# Substitutions in a nanobody against a DUF433 protein

The target was a DUF433 domain-containing protein from Chloroflexota, possibly a single domain of the full protein.

Target sequence: MSAPAIAGYRYITSVPEISGGRPIIRGTRTPVKTIVGYYKMGLSVEEILEGLPHLTPAQVYEALSYYHDHQAEIERDIEESRVERLIERYGLEVTADGRIVAQEDRES

Starting binder, a 123-residue nanobody (VHH): QLQLVESGGGLVQAGGSLRLSCTASGFTWYMGWFRQGPGKEREFVASIDAFGFDTNYADSVKGRFTISRDNAKNTLYLQMNSLKSEDTAVYYCAASKVYLDRPMTDESDFAYWGKGTRVTVSS

Predicted complex (target, then binder):
Amino acid sequence: MSAPAIAGYRYITSVPEISGGRPIIRGTRTPVKTIVGYYKMGLSVEEILEGLPHLTPAQVYEALSYYHDHQAEIERDIEESRVERLIERYGLEVTADGRIVAQEDRES
Amino acid sequence: QLQLVESGGGLVQAGGSLRLSCTASGFTWYMGWFRQGPGKEREFVASIDAFGFDTNYADSVKGRFTISRDNAKNTLYLQMNSLKSEDTAVYYCAASKVYLDRPMTDESDFAYWGKGTRVTVSS
């Protein structure tokens, strides 16, 4: 049984174990931020559906609807996930000028 | 048809660094690096979706290798640090036109392959 949808949406839910509890497409592991990322790159919904063949048009359009009503949240999700995953997983650091570098000297 | 061309391979001393590149002839939803060492089966190294939200690494390279991509150039990178003799292999770029609802780390997940670039790590 999939988790209940977020109020006002049929296809959007949050599950703590998936994407850190960020919004996902209900019944999948696909985060709303992933769909939005491709949308913001300029891909059409048709192109997104070709690349994410487990999704339906209704799911993709509702993810985009969710994004436009929760824009700051999803943009924050995109930024946090990209930076935090790299830093936490592999011991990288972000320098003052925004470069990502290995923490070889810091493990000692 | 999607074409992948690797570059950046070469001879490097243990402990050194090397950066591989792979240029794709078009947009790809998912890309990865595999490698085949002498007398070994080809093995997964790292994979990444187009936006960098879904990255995966083999345990043997975690903390030393970093996968990244530049979609404006349709280019995949592998930054290899702290190289070991065990990293000696032909490194293959791989791509898929789909993003599956699971980590993509198996050879069968990728339909398109480059010819490979050789990395030799000397002791």

The site on the target combined a helical surface, including Lys33, Thr34, Gly37, Tyr38, Met41, Gly51, Ile78 and Ser81, with loop residues Thr28 to Thr30, Leu43 and Leu52 to His54. Numbering is sequential along each chain and follows no antibody scheme.

All structures and effects on binding described here came from computation, not experiment. Each candidate carried one substitution and was compared with the parent sequence, meaning the best design up to that point.

## 1. Aspartate 49 to leucine

With aspartate 49 changed to leucine, the binder's predicted hold on the target was weaker. Asp49 had only grazed the target's Tyr38, and the candidate could not be placed reliably on the target. So faint a contact did not explain the loss, and the aspartate stayed.

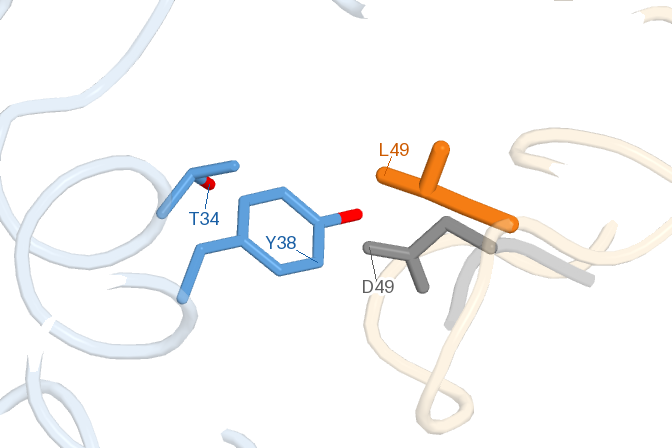
Aspartate 49 to leucine, with the old side chain in gray, the new one in orange, and target residues Thr34 and Tyr38 in blue. In every panel, a dashed line is a polar contact in that particular model; some don't hold up in repeat predictions, and the text doesn't count them.

## 2. Aspartate 49 to valine

Aspartate 49 to valine was predicted to be detrimental relative to the parent sequence. Again no dependable binding arrangement emerged. Since hydrophobic side chains of different sizes both fared worse, the polar aspartate may have supported the binder's local structure, and it was kept.

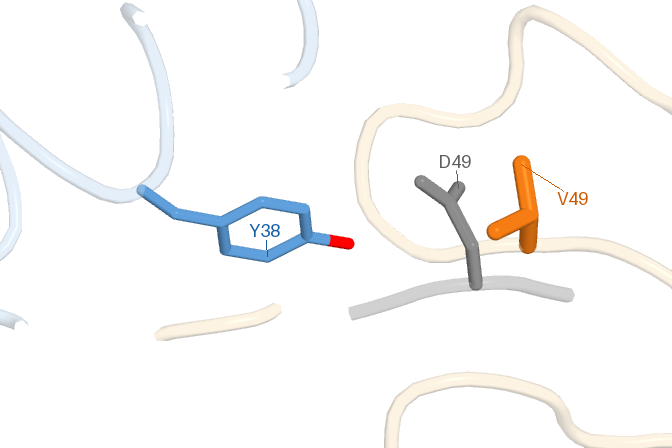
Aspartate 49 to valine, shown with the target's Tyr38.

## 3. Leucine 100 to threonine

The leucine 100 to threonine candidate was expected to bind more weakly than the parent sequence. Leu100 had made only glancing contact with the target's His54, and the candidate's position on the target was uncertain, leaving the cause unclear. The substitution was dropped.

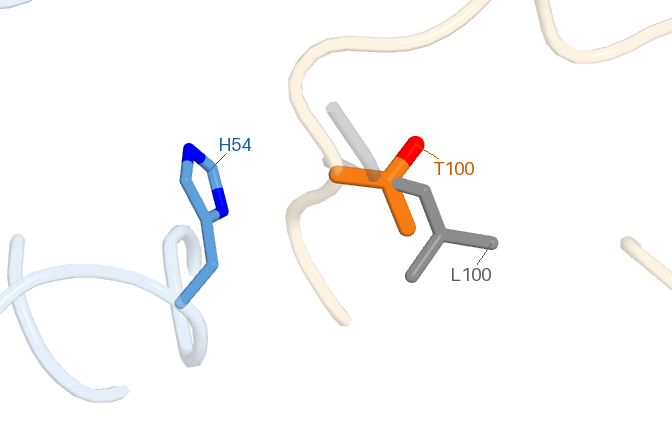
Leucine 100 to threonine, overlaid on the parent's pose, with the target's His54.

## 4. Aspartate 101 to histidine

Once aspartate 101 became histidine, the nanobody was modelled as a far weaker binder. Asp101 had rested against the target's Thr28, Arg29 and His54, hydrogen bonding to Thr30 and to the backbone of Arg29 and Thr30. The candidate gave no trustworthy pose. A compact carboxylate is well suited to accepting hydrogen bonds from a loop, and a bulkier ring probably could not take its place. Asp101 was retained.

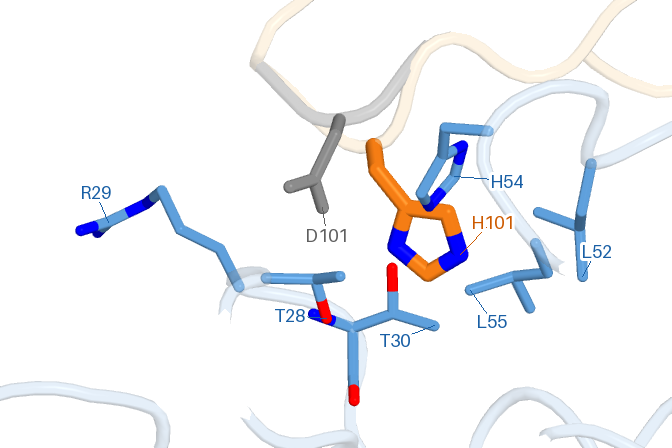
Aspartate 101 to histidine, overlaid on the parent's pose, with target residues including Thr28, Arg29, Thr30 and His54.

## 5. Tryptophan 29 to phenylalanine

In the modelled complex, the tryptophan 29 to phenylalanine candidate bound far more favorably than the parent sequence. Trp29 had occupied a largely hydrophobic patch formed by the target's Tyr38, Leu43, Ile48, Gly51 and Leu52. Phe29 kept Tyr38, Leu43 and Gly51, so added contact at this position was not the explanation. The smaller ring may have let the binder seat itself more comfortably. This candidate became the parent sequence.

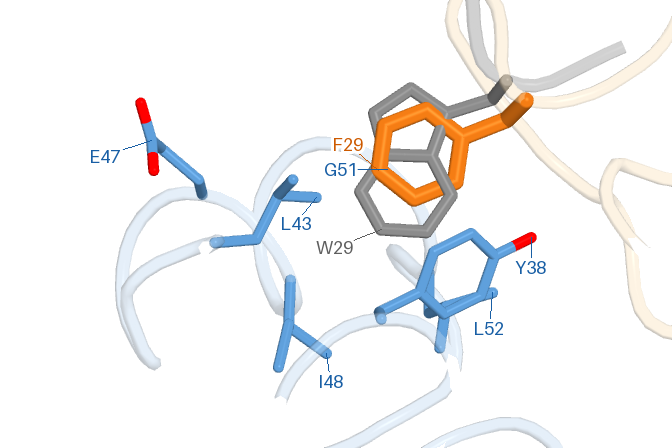
Tryptophan 29 to phenylalanine, among target residues including Tyr38, Leu43, Ile48, Gly51 and Leu52.

## 6. Leucine 100 to glycine

Next came leucine 100 to glycine, which hurt predicted binding. Leu100 now brushed the target's Pro53, whereas glycine made no lasting contact, although the binder's Phe29 gained packing against the target's Leu52. These changes did not account for the result, but glycine may have loosened the loop carrying Asp101. Leucine stayed.

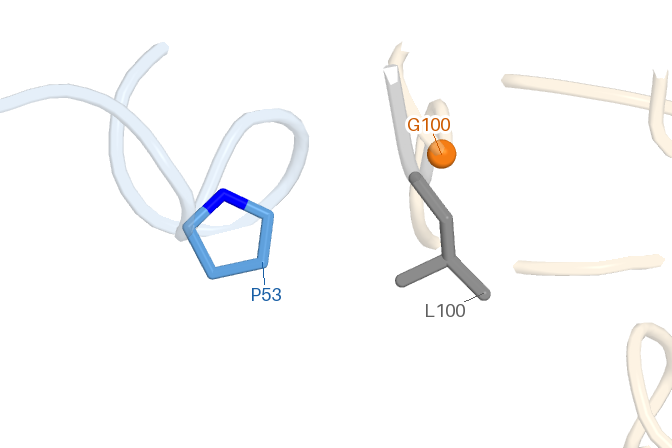
Leucine 100 to glycine, shown with the target's Pro53.

## 7. Threonine 105 to tyrosine

In the threonine 105 to tyrosine candidate, the binder's computed grip on the target was weaker. Neither residue touched the target consistently, so the contacts offered no explanation. The parent sequence stood.

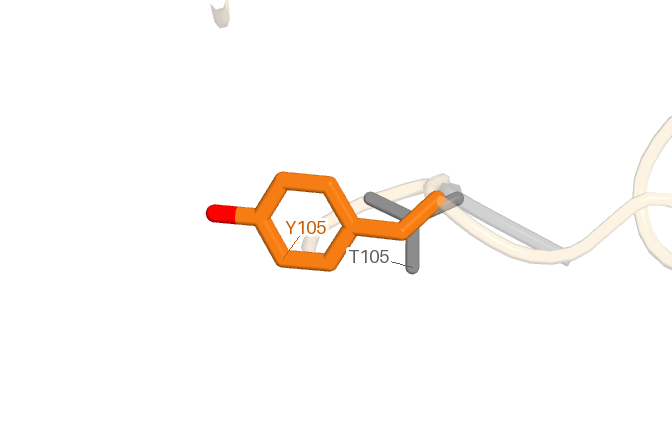
Threonine 105 to tyrosine, with no target residue near enough to be drawn.

## 8. Glycine 52 to glutamine

Relative to the parent sequence, glycine 52 to glutamine was computed to be unfavorable for binding. The backbone hydrogen bond from this position to the target's Arg85 survived, and the new side chain also lay against that arginine. Glycine permits backbone shapes that other residues resist, which may have mattered more than the extra contact. Gly52 was kept.

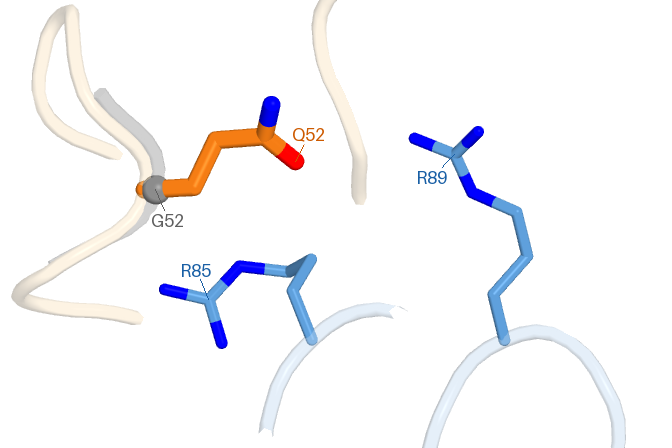
Glycine 52 to glutamine, with the target's Arg85 and Arg89.

## 9. Tyrosine 99 to glutamine

The tyrosine 99 to glutamine candidate was predicted to show stronger binding than the parent sequence. Like the tyrosine, Gln99 formed a main-chain hydrogen bond with the backbone of the target's Gly51 and leaned on Leu52. It added a hydrogen bond to the target's Tyr38, while elsewhere the binder's Ser68 met the target's Arg89. The flexible amide plausibly gave Tyr38 a polar partner without disturbing the backbone pairing. Gln99 was carried forward alongside Phe29.

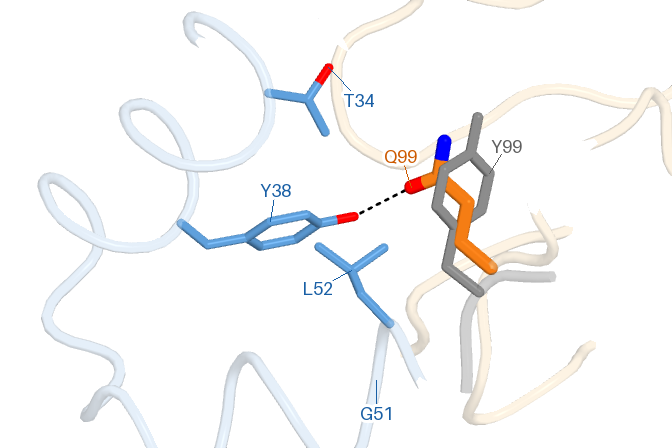
Tyrosine 99 to glutamine, with the target's Thr34, Tyr38, Gly51 and Leu52.

## 10. Phenylalanine 53 to leucine

Introducing phenylalanine 53 to leucine made the nanobody a weaker binder in the prediction. Phe53 had spanned the target's Lys33, Thr34 and Ser81, but leucine reached only Lys33. Hydrophobic character alone seemed insufficient where a broad, flat ring had bridged separate helical segments. The phenylalanine remained.

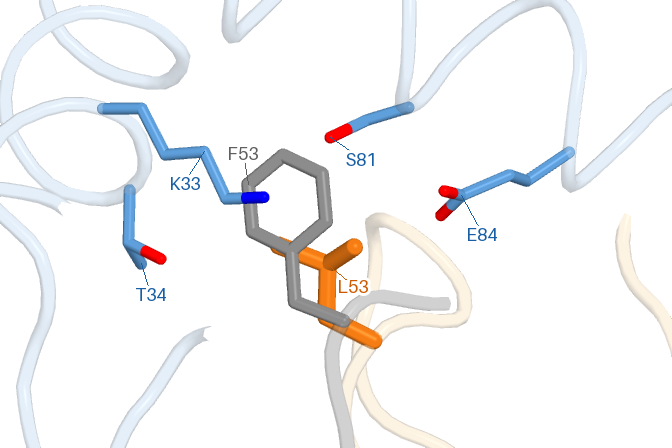
Phenylalanine 53 to leucine, with the target's Lys33, Thr34, Ser81 and Glu84.

## 11. Aspartate 101 to glutamine

When modelled with the target, the aspartate 101 to glutamine candidate bound far less favorably than the parent sequence. Gln101 still touched the target's Thr28 and His54 and bonded to the Arg29 backbone, but it lost the packing against Arg29 and all hydrogen bonding to Thr30. A longer, neutral amide was apparently a poor match for this target loop, and the substitution was discarded.

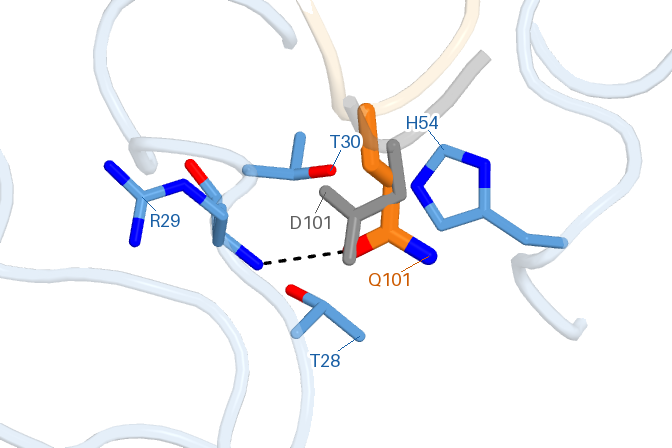
Aspartate 101 to glutamine, with the target's Thr28, Arg29, Thr30 and His54.

## 12. Phenylalanine 29 to histidine

This candidate changed phenylalanine 29 to histidine, which left predicted binding about the same. His29 held on to the target's Tyr38 but gave up Leu43 and Gly51. Near the target's Arg89, the binder's Arg69 lost a backbone hydrogen bond and its Arg19 brought a like charge close. Why these changes cost so little was unclear, though the result fitted a preference for rings smaller than tryptophan. With no clear gain, Phe29 stayed.

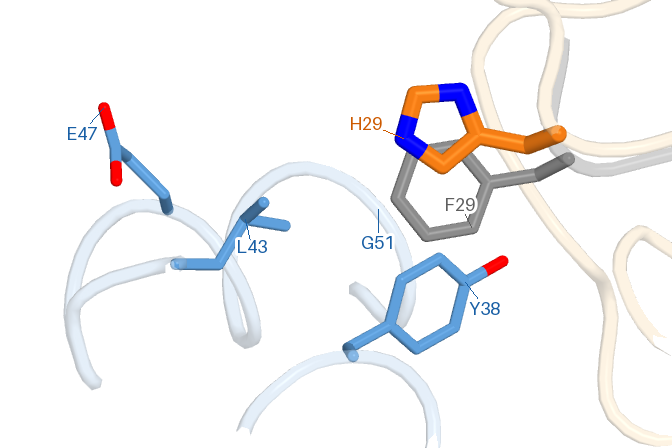
Phenylalanine 29 to histidine, with the target's Tyr38, Leu43, Glu47 and Gly51.

## 13. Alanine 50 to isoleucine

With alanine 50 changed to isoleucine, the binder's modelled hold on the target weakened. Ala50 had sat against the target's Tyr38, and isoleucine extended that contact to Met41. However, the binder's Gly52 lost its backbone hydrogen bond to the target's Arg85, suggesting that the branched side chain displaced its own loop. Alanine was retained.

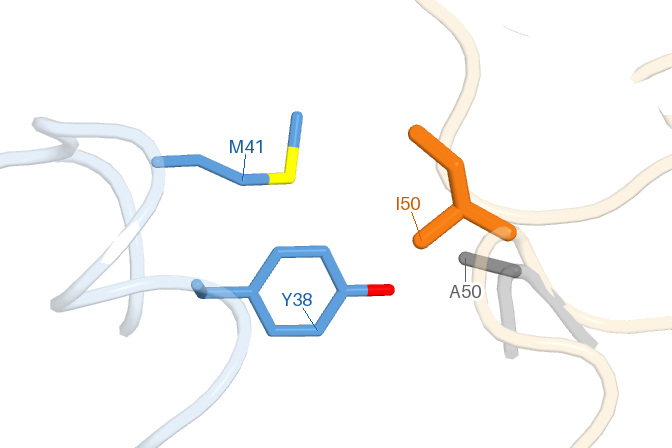
Alanine 50 to isoleucine, with the target's Tyr38 and Met41.

## 14. Aspartate 101 to arginine

Aspartate 101 to arginine was predicted to be severely detrimental relative to the parent sequence. Arg101 touched only the target's His54, with no hydrogen bonds to Arg29 or Thr30. The binder's Gly52 and Gln99 also lost their hydrogen bonds to the target's Arg85 and Tyr38, respectively. Arginine is long, positive and a hydrogen bond donor, so it probably could not occupy a site suited to a short acceptor. Asp101 stayed.

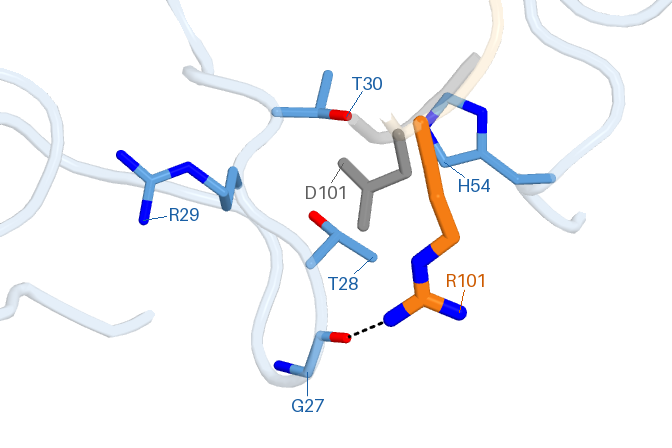
Aspartate 101 to arginine, with the target's Gly27, Thr28, Arg29, Thr30 and His54.

## 15. Glycine 52 to tyrosine

The glycine 52 to tyrosine candidate was expected to bind less strongly than the parent sequence. In place of glycine's backbone bond to the target's Arg85, Tyr52 hydrogen bonded to the backbone of Lys33 and Gly37 and lay against Lys33, Thr34, Ile78 and Ser81. Meanwhile the binder's Phe53 and Thr66 parted from the target's Ser81 and Glu88, respectively, and its Arg69 lost a backbone bond to the target's Arg89. The tyrosine seemed to compete for surface that Phe53 already used. As with glutamine, more contact at this position brought no benefit, and glycine was kept.

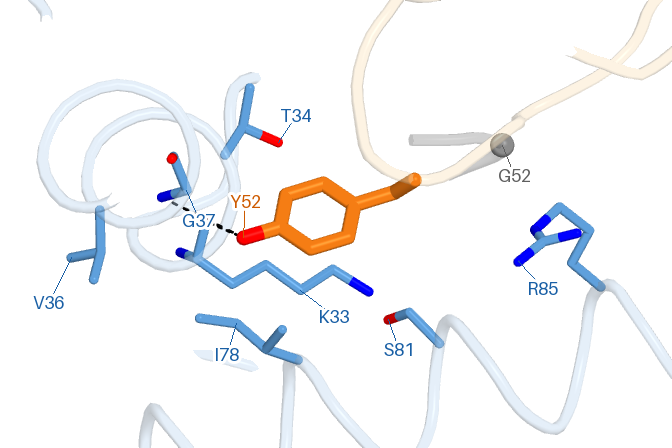
Glycine 52 to tyrosine, with target residues including Lys33, Thr34, Gly37, Ile78, Ser81 and Arg85.

## 16. Phenylalanine 51 to proline

Once phenylalanine 51 became proline, the nanobody was predicted to be a tighter binder. Phe51 had covered the target's Gly37, Tyr38 and Met41, and proline kept Gly37 and Tyr38. The binder's Phe27, Phe29 and Asn71 gained contact with the target's Leu43, Leu52 and Met41, respectively, while its Ser68 and Arg69 let go of the target's Arg89. The compact, rigid proline may have steadied the loop and let the binder settle onto the hydrophobic patch. Pro51 joined the parent sequence.

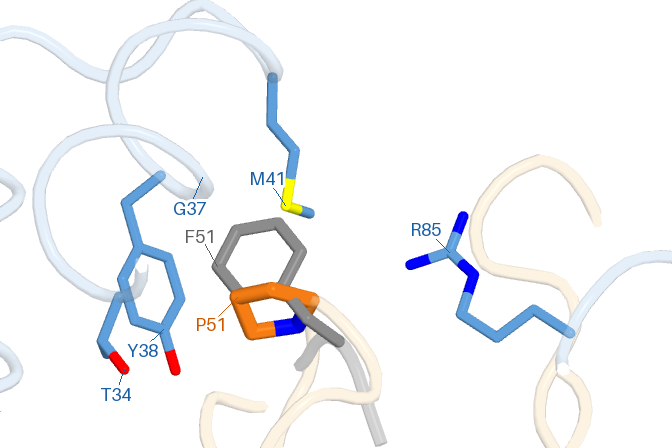
Phenylalanine 51 to proline, with the target's Thr34, Gly37, Tyr38, Met41 and Arg85.

## 17. Serine 96 to glycine

In the computed complex, the serine 96 to glycine candidate bound about as favorably as the parent sequence. Neither residue made persistent contact with the target, which was consistent with a neutral result. Serine was left in place.

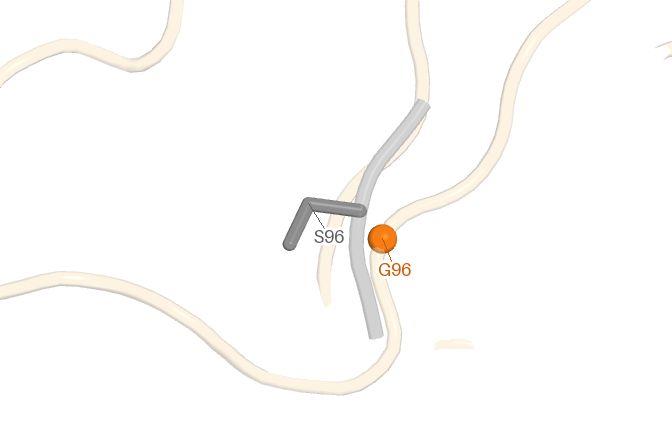
Serine 96 to glycine, with no target residue close enough to appear.

## 18. Phenylalanine 27 to tryptophan

The next substitution was phenylalanine 27 to tryptophan, and it made little difference to predicted binding. Either ring lay against the target's Tyr38, Met41 and Leu43. Unlike position 29, this position appeared to have room for tryptophan, but the larger ring found no new partner. Phe27 was kept.

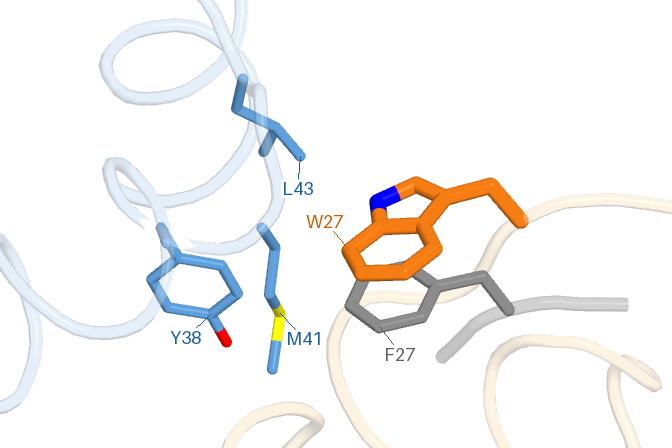
Phenylalanine 27 to tryptophan, with the target's Tyr38, Met41 and Leu43.

## 19. Leucine 100 to threonine

With leucine 100 changed to threonine in the current parent sequence, the binder's predicted hold was essentially unchanged. Either side chain just skimmed the target's His54, and the binder's Pro51 gained contact with the target's Met41. The same substitution had been unfavorable in the starting binder, so its effect seemed to depend on the surrounding sequence. Leucine remained.

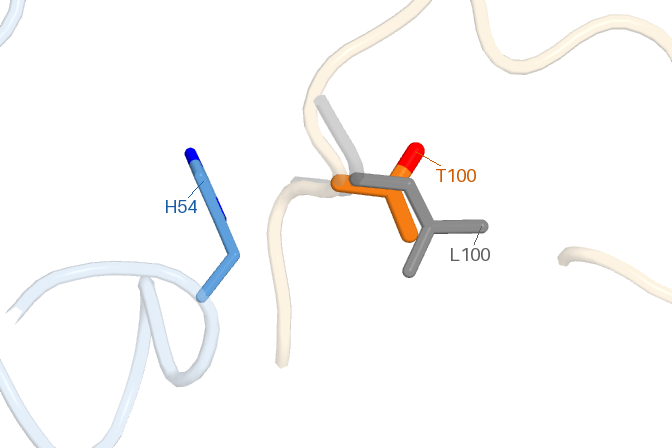
Leucine 100 to threonine, shown with the target's His54.

## The resulting design and what the target favored

The best design combined tryptophan 29 to phenylalanine, tyrosine 99 to glutamine and phenylalanine 51 to proline. It was predicted to bind far better than the starting binder, and its interface was modelled with confidence.

Final sequence: QLQLVESGGGLVQAGGSLRLSCTASGFTFYMGWFRQGPGKEREFVASIDAPGFDTNYADSVKGRFTISRDNAKNTLYLQMNSLKSEDTAVYYCAASKVQLDRPMTDESDFAYWGKGTRVTVSS

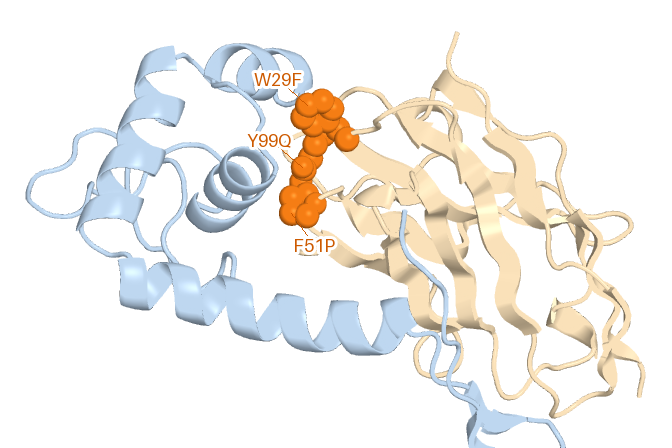
The whole final complex, with the target in pale blue, the binder in pale orange, and side chains that differ from the start as orange spheres.

The predictions favored a short, acidic side chain at binder position 101, hydrogen bonded to the target's loop at Arg29 and Thr30. Histidine, glutamine and arginine each carried a large penalty there. At position 99 they favored glutamine, which preserved the backbone pairing with the target's Gly51 and also bonded to Tyr38.

Over the target's Tyr38, Met41 and Leu43, the models favored rings of suitable size. Binder position 27 accepted phenylalanine or tryptophan, whereas position 29 did much better with phenylalanine than tryptophan, and histidine served about as well as phenylalanine. In the adjoining binder loop, the preferred arrangement was a compact run of Ala50, Pro51 and Gly52, followed by an aromatic Phe53 reaching across the target's Lys33, Thr34, Gly37, Ile78 and Ser81.

The predictions argued against replacing Asp101, adding bulk at binder positions 29 and 50 to 52, or trading the ring at 53 for leucine. They also disfavored leucine or valine at 49, glycine at 100 and tyrosine at 105, so a position with little target contact was not necessarily free to change.